Scientist: The target is a CoA-binding protein from Bacillota, with this sequence: MNKDLFLALNHWAVVGDVLNPEKFAYKIVQKLLRKGYEVSRVHPRGGDGVYVSLKDLPKQPDVLCLVINPKTGLEYVTEAAGLGVTHAWLQPGADAEEVVKHCQGLGMQVVQSCVLVELGLREKAEESRE

The starting design is a nanobody: QVQLVESGGGLVQAGGSLRLSCAASGRTFNIYAYGWFRQAPGKEREFVAVVLRSSGDTDYAHSVKGRFTISRDNAKNTVYLQMNSLKPEDTAVYYCAVRERNRRGIFKTYWGQGTQVTVSS

Co-folded model of the target and the binder:
Amino acid sequence: MNKDLFLALNHWAVVGDVLNPEKFAYKIVQKLLRKGYEVSRVHPRGGDGVYVSLKDLPKQPDVLCLVINPKTGLEYVTEAAGLGVTHAWLQPGADAEEVVKHCQGLGMQVVQSCVLVELGLREKAEESRE
Amino acid sequence: QVQLVESGGGLVQAGGSLRLSCAASGRTFNIYAYGWFRQAPGKEREFVAVVLRSSGDTDYAHSVKGRFTISRDNAKNTVYLQMNSLKPEDTAVYYCAVRERNRRGIFKTYWGQGTQVTVSS
């Protein structure tokens, strides 16, 4: 589990309630964009600027970031593995044991952590070095 | 700003090997990671490999794991991609990438201009 390898990858597909400002999925999208990442918004119901399926994205994602219930997460993991995605970041609440095992069984590397926390810690560390 | 110069591409027979290199110049003290990506005709650019500058930890796309090796030389700010057991489906323009982190913690990705790799059957 190497968080820095994941954070070095540019294109993140964030699966969750990405249009609701009160939800972590929205906040994660905004933080990643602010930090210079390329972000695709994904949700099973779609929406304005929100894709239903990973195969419909204009570019293959480097990281699948799940911010959604585990049952729905399992479906997206299966699709991502079929497209050749090898990195899954599972937020708290999306990281049920069955989702982790499914990712690993498909040959994907898995991180179980909060993107907001990890980016924040690294921002603080860089500031201290300056 | 970072400037990237790729080299080592060319034409090779299936089963053969190539070694790509990419040197980063300019202000490079904030390099976080090096990567290789590729783009086949009519397809989107896809991830191939990444190496962290500090630790040397690496990761690979599933399609190249076991055949390709990424490495870096921190003294030269250079990243390499050793490509073995090449297949026609590896034919693409290969791009090196440098992920820099500025003083405000914002990442920026710089891309090389690409080098053609053609694998004949």
């Amino acid at each position: 589990m190497n968080k820095d390898l994941f954070l070095a990858l540019n294109h993140w597909a964030v699966v969750g309630d990405v249009l609701n400002p009160e939800k972590f999925a929205y906040k994660i999208v905004q933080k990643l964009l602010r930090k210079g990442y390329e972000v695709s918004r994904v949700h099973p119901r779609g929406g304005d600027g929100v894709y239903v399926s990973l195969k419909d994205l204009p570019k293959q994602p480097d990281v699948l970031c799940l911010v959604i219930n585990p049952k729905t997460g399992l479906e997206y993991v299966t699709e991502a593995a079929g497209l050749g995605v090898t990195h899954a970041w599972l937020q708290p609440g999306a990281d049920a044991e069955e989702v982790v095992k499914h990712c690993q069984g498909l040959g994907m590397q898995v991180v179980q952590s909060c993107v907001l926390v990890e980016l924040g810690l690294r921002e603080k560390a860089e500031e201290s070095r300056e | 700003q970072v400037q990237l110069v790729e080299s080592g591409g060319g034409l090779v027979q299936a089963g053969g090997s190539l070694r790509l290199s990419c040197a980063a110049s300019g202000r490079t003290f904030n390099i976080y990671a090096y990567g290789w990506f590729r783009q086949a005709p009519g397809k989107e650019r896809e991830f191939v490999a990444v190496v962290l500058r500090s630790s040397g930890d690496t990761d690979y796309a599933h399609s190249v794991k076991g055949r390709f090796t990424i490495s870096r030389d921190n003294a030269k700010n250079t990243v390499y991609l050793q490509m073995n057991s090449l297949k026609p489906e590896d034919t693409a323009v290969y791009y090196c990438a440098v992920r820099e982190r500025n003083r405000r913690g914002i990442f920026k990705t710089y891309w090389g201009q690409g080098t053609q790799v053609t694998v004949s059957s």

How does it sit on the target?

Colleague: Its framework Phe47 rests against target Leu9 and His87, numbering each chain sequentially rather than by an antibody scheme. In CDR2, Leu52, Asp57 and Asp59 gather around target Leu5, while Tyr32 in CDR1 meets target Asp4 and Ala8. From CDR3, Arg99 reaches target Ala8, Asn10 and Tyr37, and the loop's backbone hydrogen-bonds to target Lys35. These structures are computed, as is every effect on binding, which reflects a prediction model's assessment of the interface and not a measurement.

Scientist: What does the first round, D57Y in CDR2, do?

Colleague: It is predicted to impair binding. The binder's Asp57 hydrogen-bonds to target Asn2 and lies against Leu5. With tyrosine there, the nanobody cannot be placed reliably, so there are no new contacts to read. The ring may be too bulky for this spot. The starting sequence remains the working design.

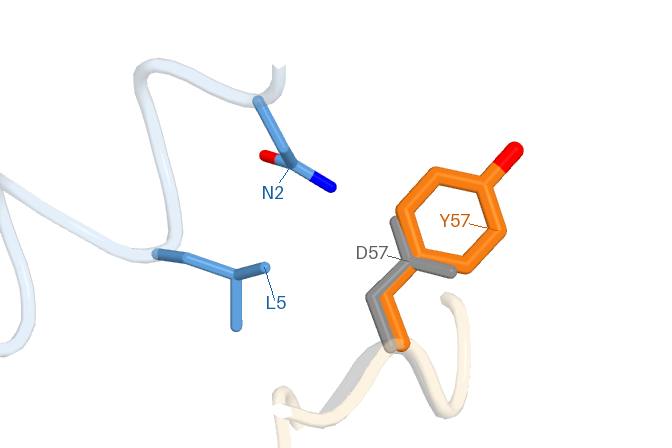
D57Y beside target Asn2 and Leu5, with the old side chain in gray, the new one in orange and target residues in blue. Here and below, any dashes link polar atoms that lie close in one sampled model; only those that persist from model to model count as bonds in the text.

Scientist: And D57S, at the same position?

Colleague: Predicted affinity is about the same. Serine keeps the contact with target Leu5 but gives up the hydrogen bond to Asn2, and the binder's Arg45 comes near the similarly charged target Lys59. This suggests that neither the bond nor the negative charge at position 57 is essential when the side chain stays small. The working design keeps aspartate.

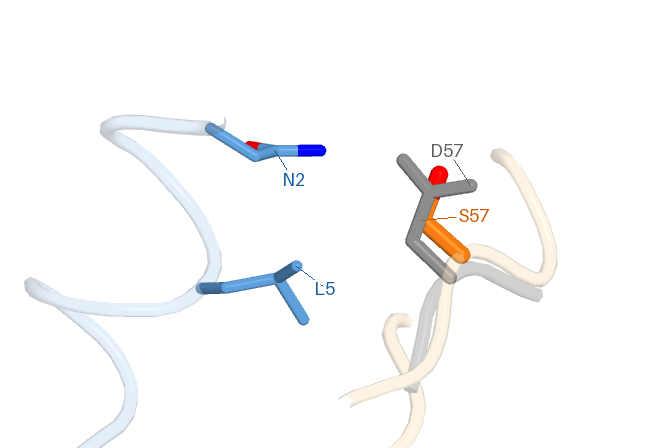
D57S with target Asn2 and Leu5.

Scientist: What about its CDR2 neighbour, with T58M?

Colleague: The predicted effect is neutral. Threonine only grazes target Leu5, and the longer methionine does no more. Elsewhere, binder Tyr32 loses its hydrogen bond to the backbone of target Asp4, and binder Arg103 loses its packing and salt bridge with target Glu130, so those contacts may count for little. Methionine is not kept.

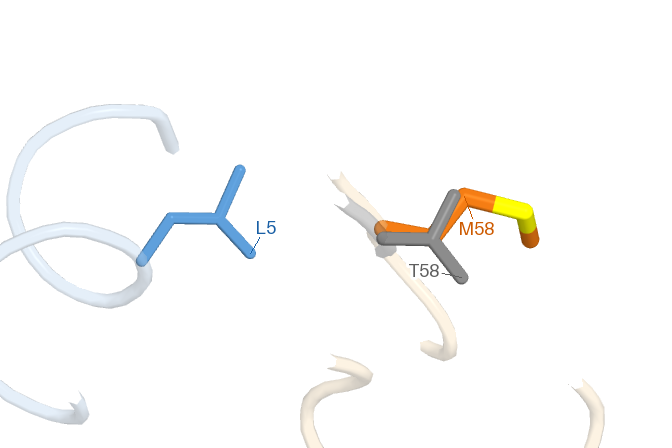
T58M near target Leu5.

Scientist: How does R53K, also in CDR2, fare?

Colleague: It is computed to make no real difference. Both side chains are long and positive, and neither holds a lasting contact with the target, so the interface probably has little to respond to. Arg53 stays.

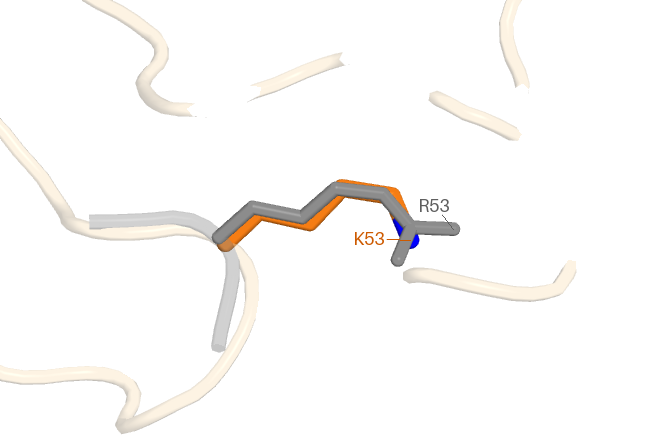
R53K, with no target residue near enough to draw.

Scientist: The next round is A33L, in CDR1. What happens?

Colleague: It is computed to be strongly unfavorable and is dropped. The binder's Ala33 just brushes target Ala8, and the leucine variant has no dependable placement on the target. A light contact need not mean spare room: the branched side chain may crowd the target helix or disturb the nanobody's own loops.

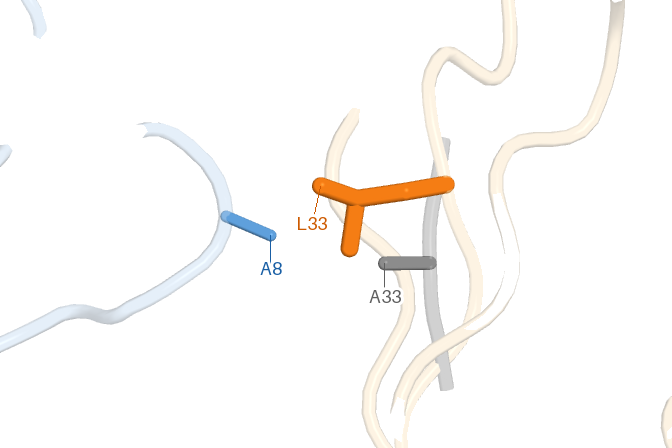
A33L near target Ala8.

Scientist: What about L52N in CDR2?

Colleague: Predicted affinity is much lower. The binder's Leu52 sits against target Asp4 and Leu5, whereas asparagine leaves the arrangement of the complex uncertain. An amide is similar in size but wants hydrogen-bond partners, which a leucine side chain cannot offer, so the likely cost is a well-fitted nonpolar contact. Leu52 stays.

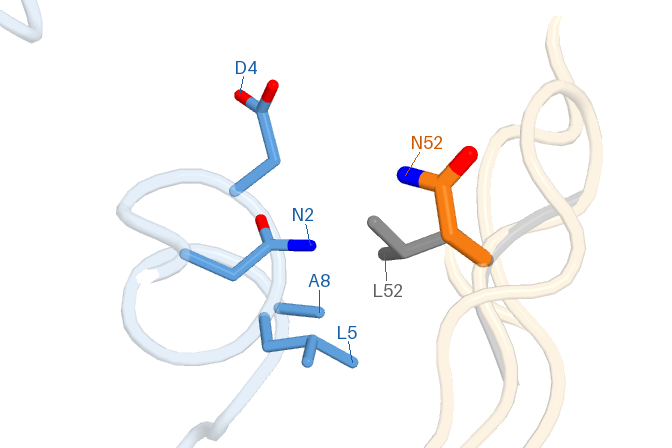
L52N laid onto the earlier design's pose, with target Asn2, Asp4, Leu5 and Ala8.

Scientist: And T109N, in CDR3?

Colleague: Predicted binding is essentially unchanged. Threonine scarcely reaches target Asn10, while asparagine lies against it and forms a hydrogen bond. Polar groups must shed water to pair up, which may cancel the gain. The replacement is not carried forward.

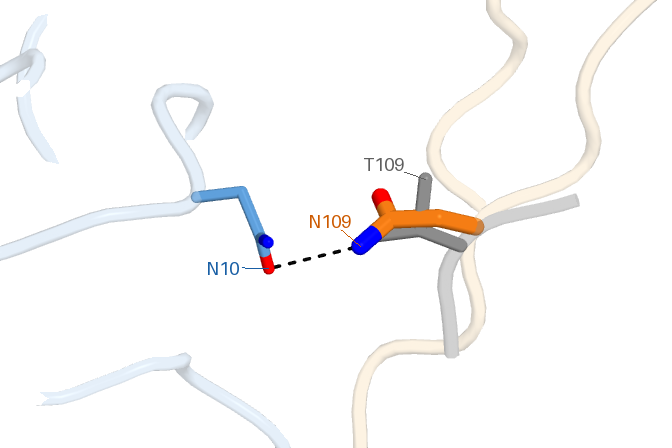
T109N with target Asn10.

Scientist: What does Y32A do in CDR1?

Colleague: Its predicted effect is neutral. The binder's Tyr32 hydrogen-bonds to target Asp4, including its backbone, and leans on Ala8. Alanine keeps none of this. Those contacts look valuable but apparently bring little net benefit. The working design is unchanged.

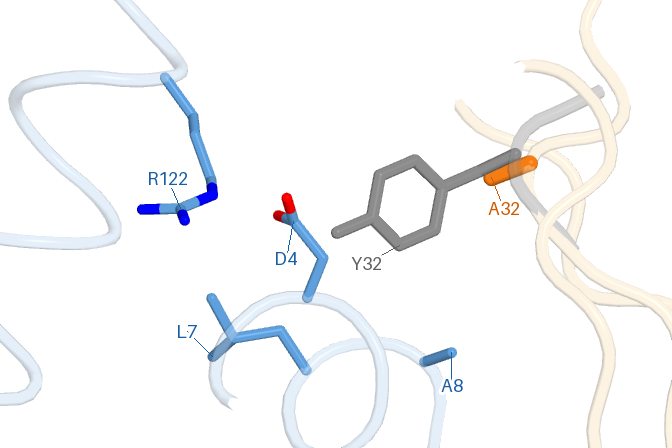
Y32A with target Asp4, Leu7, Ala8 and Arg122.

Scientist: How about D59V in CDR2?

Colleague: That is predicted to impair binding severely. The binder's Asp59 touches target Leu5 and hydrogen-bonds to His87, and with valine no trustworthy complex emerges. Valine's side chain has no charge, cannot accept a hydrogen bond and branches near the backbone. Losing the histidine pairing is a plausible cause, though shape could matter too. Asp59 stays.

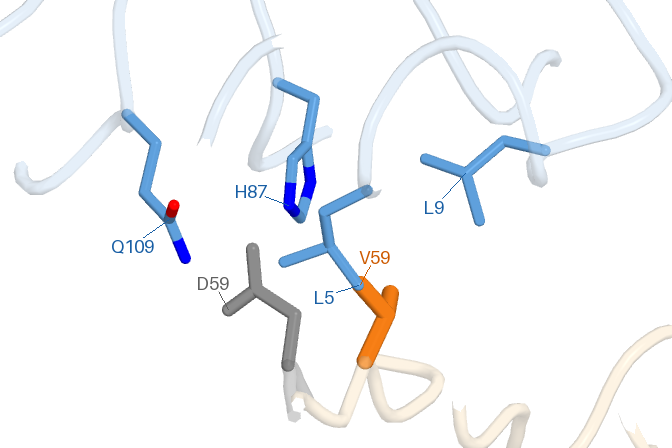
D59V with target Leu5, Leu9, His87 and Gln109.

Scientist: What comes of F107Y in CDR3?

Colleague: It is predicted to improve binding greatly. The binder's Phe107 makes a backbone-to-backbone hydrogen bond with target Lys35 and rests against Tyr37. Tyrosine preserves both and also reaches target Leu119, while binder Arg103 loses its packing against target Glu130. The hydroxyl shows no hydrogen bond of its own, so I infer that the slightly longer side chain fills this site more completely. F107Y enters the working design.

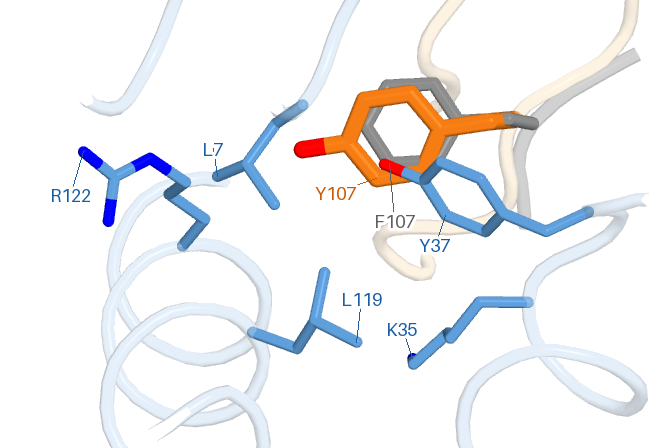
F107Y with target Leu7, Lys35, Tyr37, Leu119 and Arg122.

Scientist: On that background, what does L52F do in CDR2?

Colleague: The predicted effect is strongly negative. Phenylalanine keeps leucine's contacts with target Asp4 and Leu5 and adds Ala8. In the framework, binder Glu44 now meets target Gln60, and binder Arg45 forms a salt bridge with target Asp62 while approaching the positive Lys59. Binder Tyr32 loses the packing it has against target Asp4 in the working design. The contacts alone don't explain so large a drop, though the ring may push the nanobody into a poorer fit. Taken with asparagine, it suggests that this position needs leucine's shape as well as its nonpolar character. Leucine is retained.

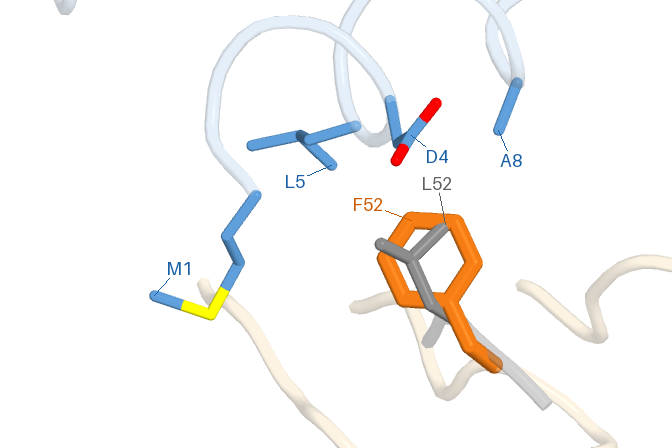
L52F with target Met1, Asp4, Leu5 and Ala8.

Scientist: And Y32S in CDR1?

Colleague: Predicted affinity hardly moves. Serine loses tyrosine's hydrogen bonds to target Asp4 and its packing against Asp4 and Ala8. In CDR3, Arg103 regains its packing with target Glu130, Arg99 no longer lies against target Asn10, and Arg101 is no longer close to the like charge of target Arg122. As with alanine, a small side chain seems tolerated, but it is not adopted.

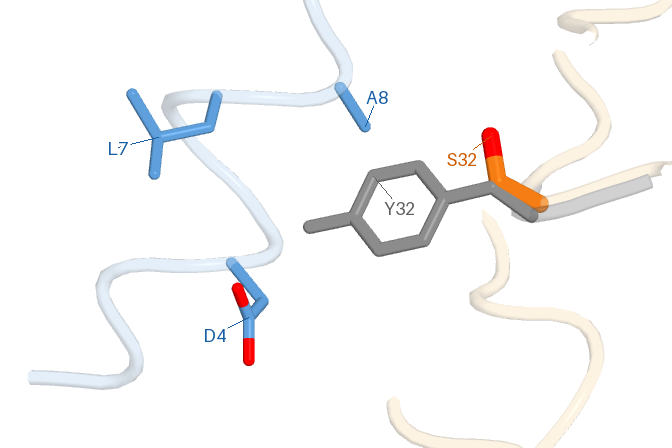
Y32S with target Asp4, Leu7 and Ala8.

Scientist: What does the round with T58A, in CDR2, show?

Colleague: It is computed to be favorable. Alanine only skims target Leu5, just as threonine does, so the contacts don't explain the gain. Since methionine is neutral on the earlier background, a small side chain might help the loop settle, but that is conjecture. T58A joins F107Y in the working design.

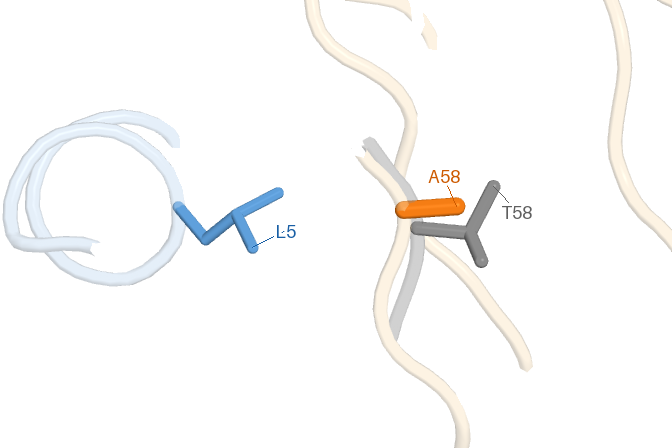
T58A near target Leu5.

Scientist: What about F29S in CDR1?

Colleague: No appreciable change in binding is predicted. Neither phenylalanine nor serine engages the target consistently here, which is probably why such a large chemical change matters so little. Phe29 stays.

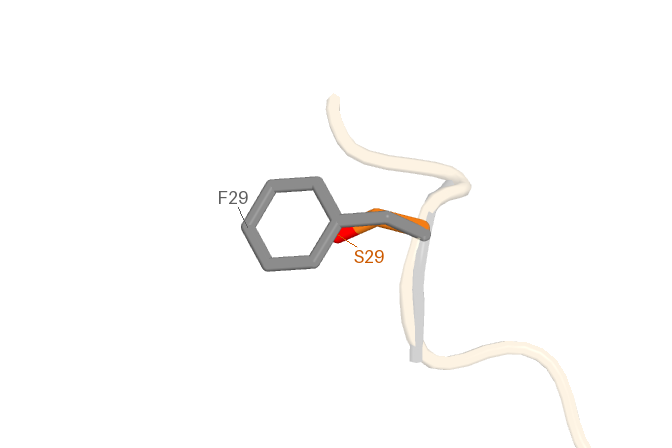
F29S, with no target residue close enough to show.

Scientist: How does A33L in CDR1 fare on the current working design?

Colleague: Predicted affinity is again far lower. Alanine's faint contact with target Ala8 gives way to a complex that cannot be modelled with confidence. The replacements at binder positions 58 and 107 apparently do nothing to accommodate leucine, and Ala33 remains.

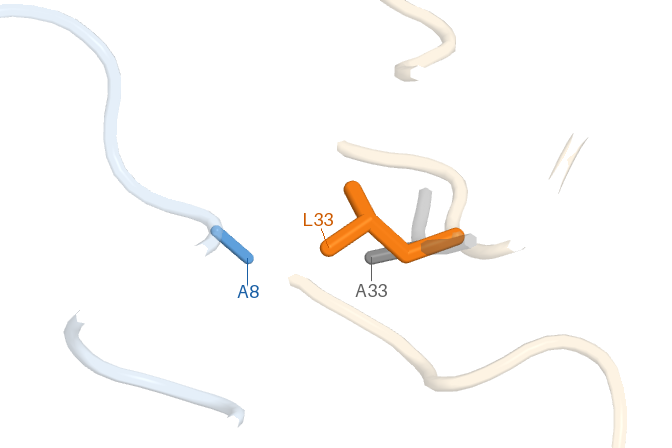
A33L beside target Ala8.

Scientist: And Y32F, next to it?

Colleague: The predicted effect is positive. Removing the hydroxyl leaves the ring against target Ala8, while the hydrogen bonds and packing with Asp4 disappear. One reading fits alanine and serine too: the ring helps, but holding the hydroxyl at the interface has an offsetting cost. Removing both would then break even, and removing only the hydroxyl would gain. Y32F is carried forward.

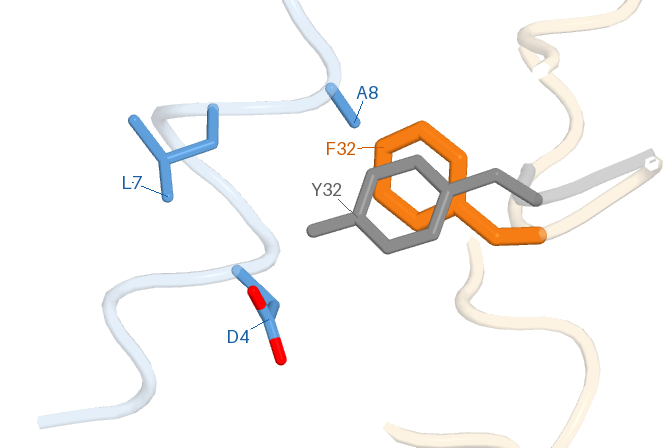
Y32F with target Asp4, Leu7 and Ala8.

Scientist: Which design comes out best overall?

Colleague: The one carrying Y32F/T58A/F107Y. Its predicted binding is far better than the starting design's, and its interface is modelled with confidence. Its sequence is: QVQLVESGGGLVQAGGSLRLSCAASGRTFNIFAYGWFRQAPGKEREFVAVVLRSSGDADYAHSVKGRFTISRDNAKNTVYLQMNSLKPEDTAVYYCAVRERNRRGIYKTYWGQGTQVTVSS

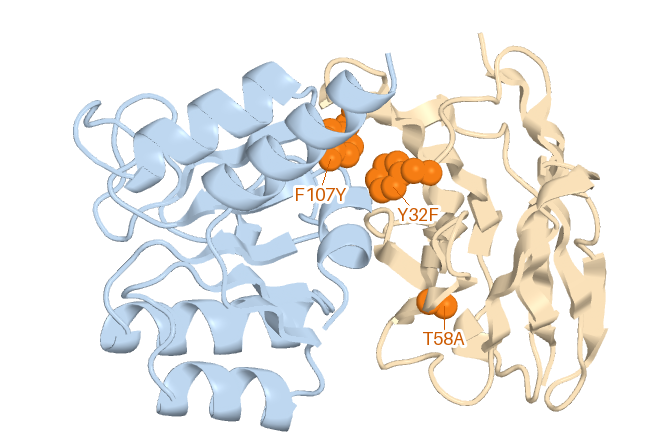
The whole final complex, with the target in pale blue, the binder in pale orange and the side chains that differ from the start as orange spheres.

Scientist: So what does this target want from a binder?

Colleague: The predictions favor a close fit along the target's N-terminal helix: leucine at binder position 52 against target Asp4 and Leu5, phenylalanine at 32 against target Ala8, and alanine at 33 and 58. They favor aspartate at binder position 59, hydrogen-bonded to target His87, and a small polar residue at 57. The largest predicted gain comes from tyrosine at binder position 107, spanning target Tyr37 and Leu119 while its backbone pairs with Lys35.

Other binder residues support the final interface, although no round tests them. Phe47 and Val50 cover target Leu9, Phe37 and Arg45 meet target Asp62, Arg99 hydrogen-bonds to target Asn10 and the backbone of Leu7 and Ala8, and Arg101 forms salt bridges with target Asp4 and Glu126.

On the binder, the predictions argue against leucine at 33, tyrosine at 57, valine at 59, and either asparagine or phenylalanine at 52. They also give little reason to chase hydrogen bonds for their own sake: adding one to target Asn10 brings no computed benefit, and the favored residue at binder position 32 makes none to target Asp4.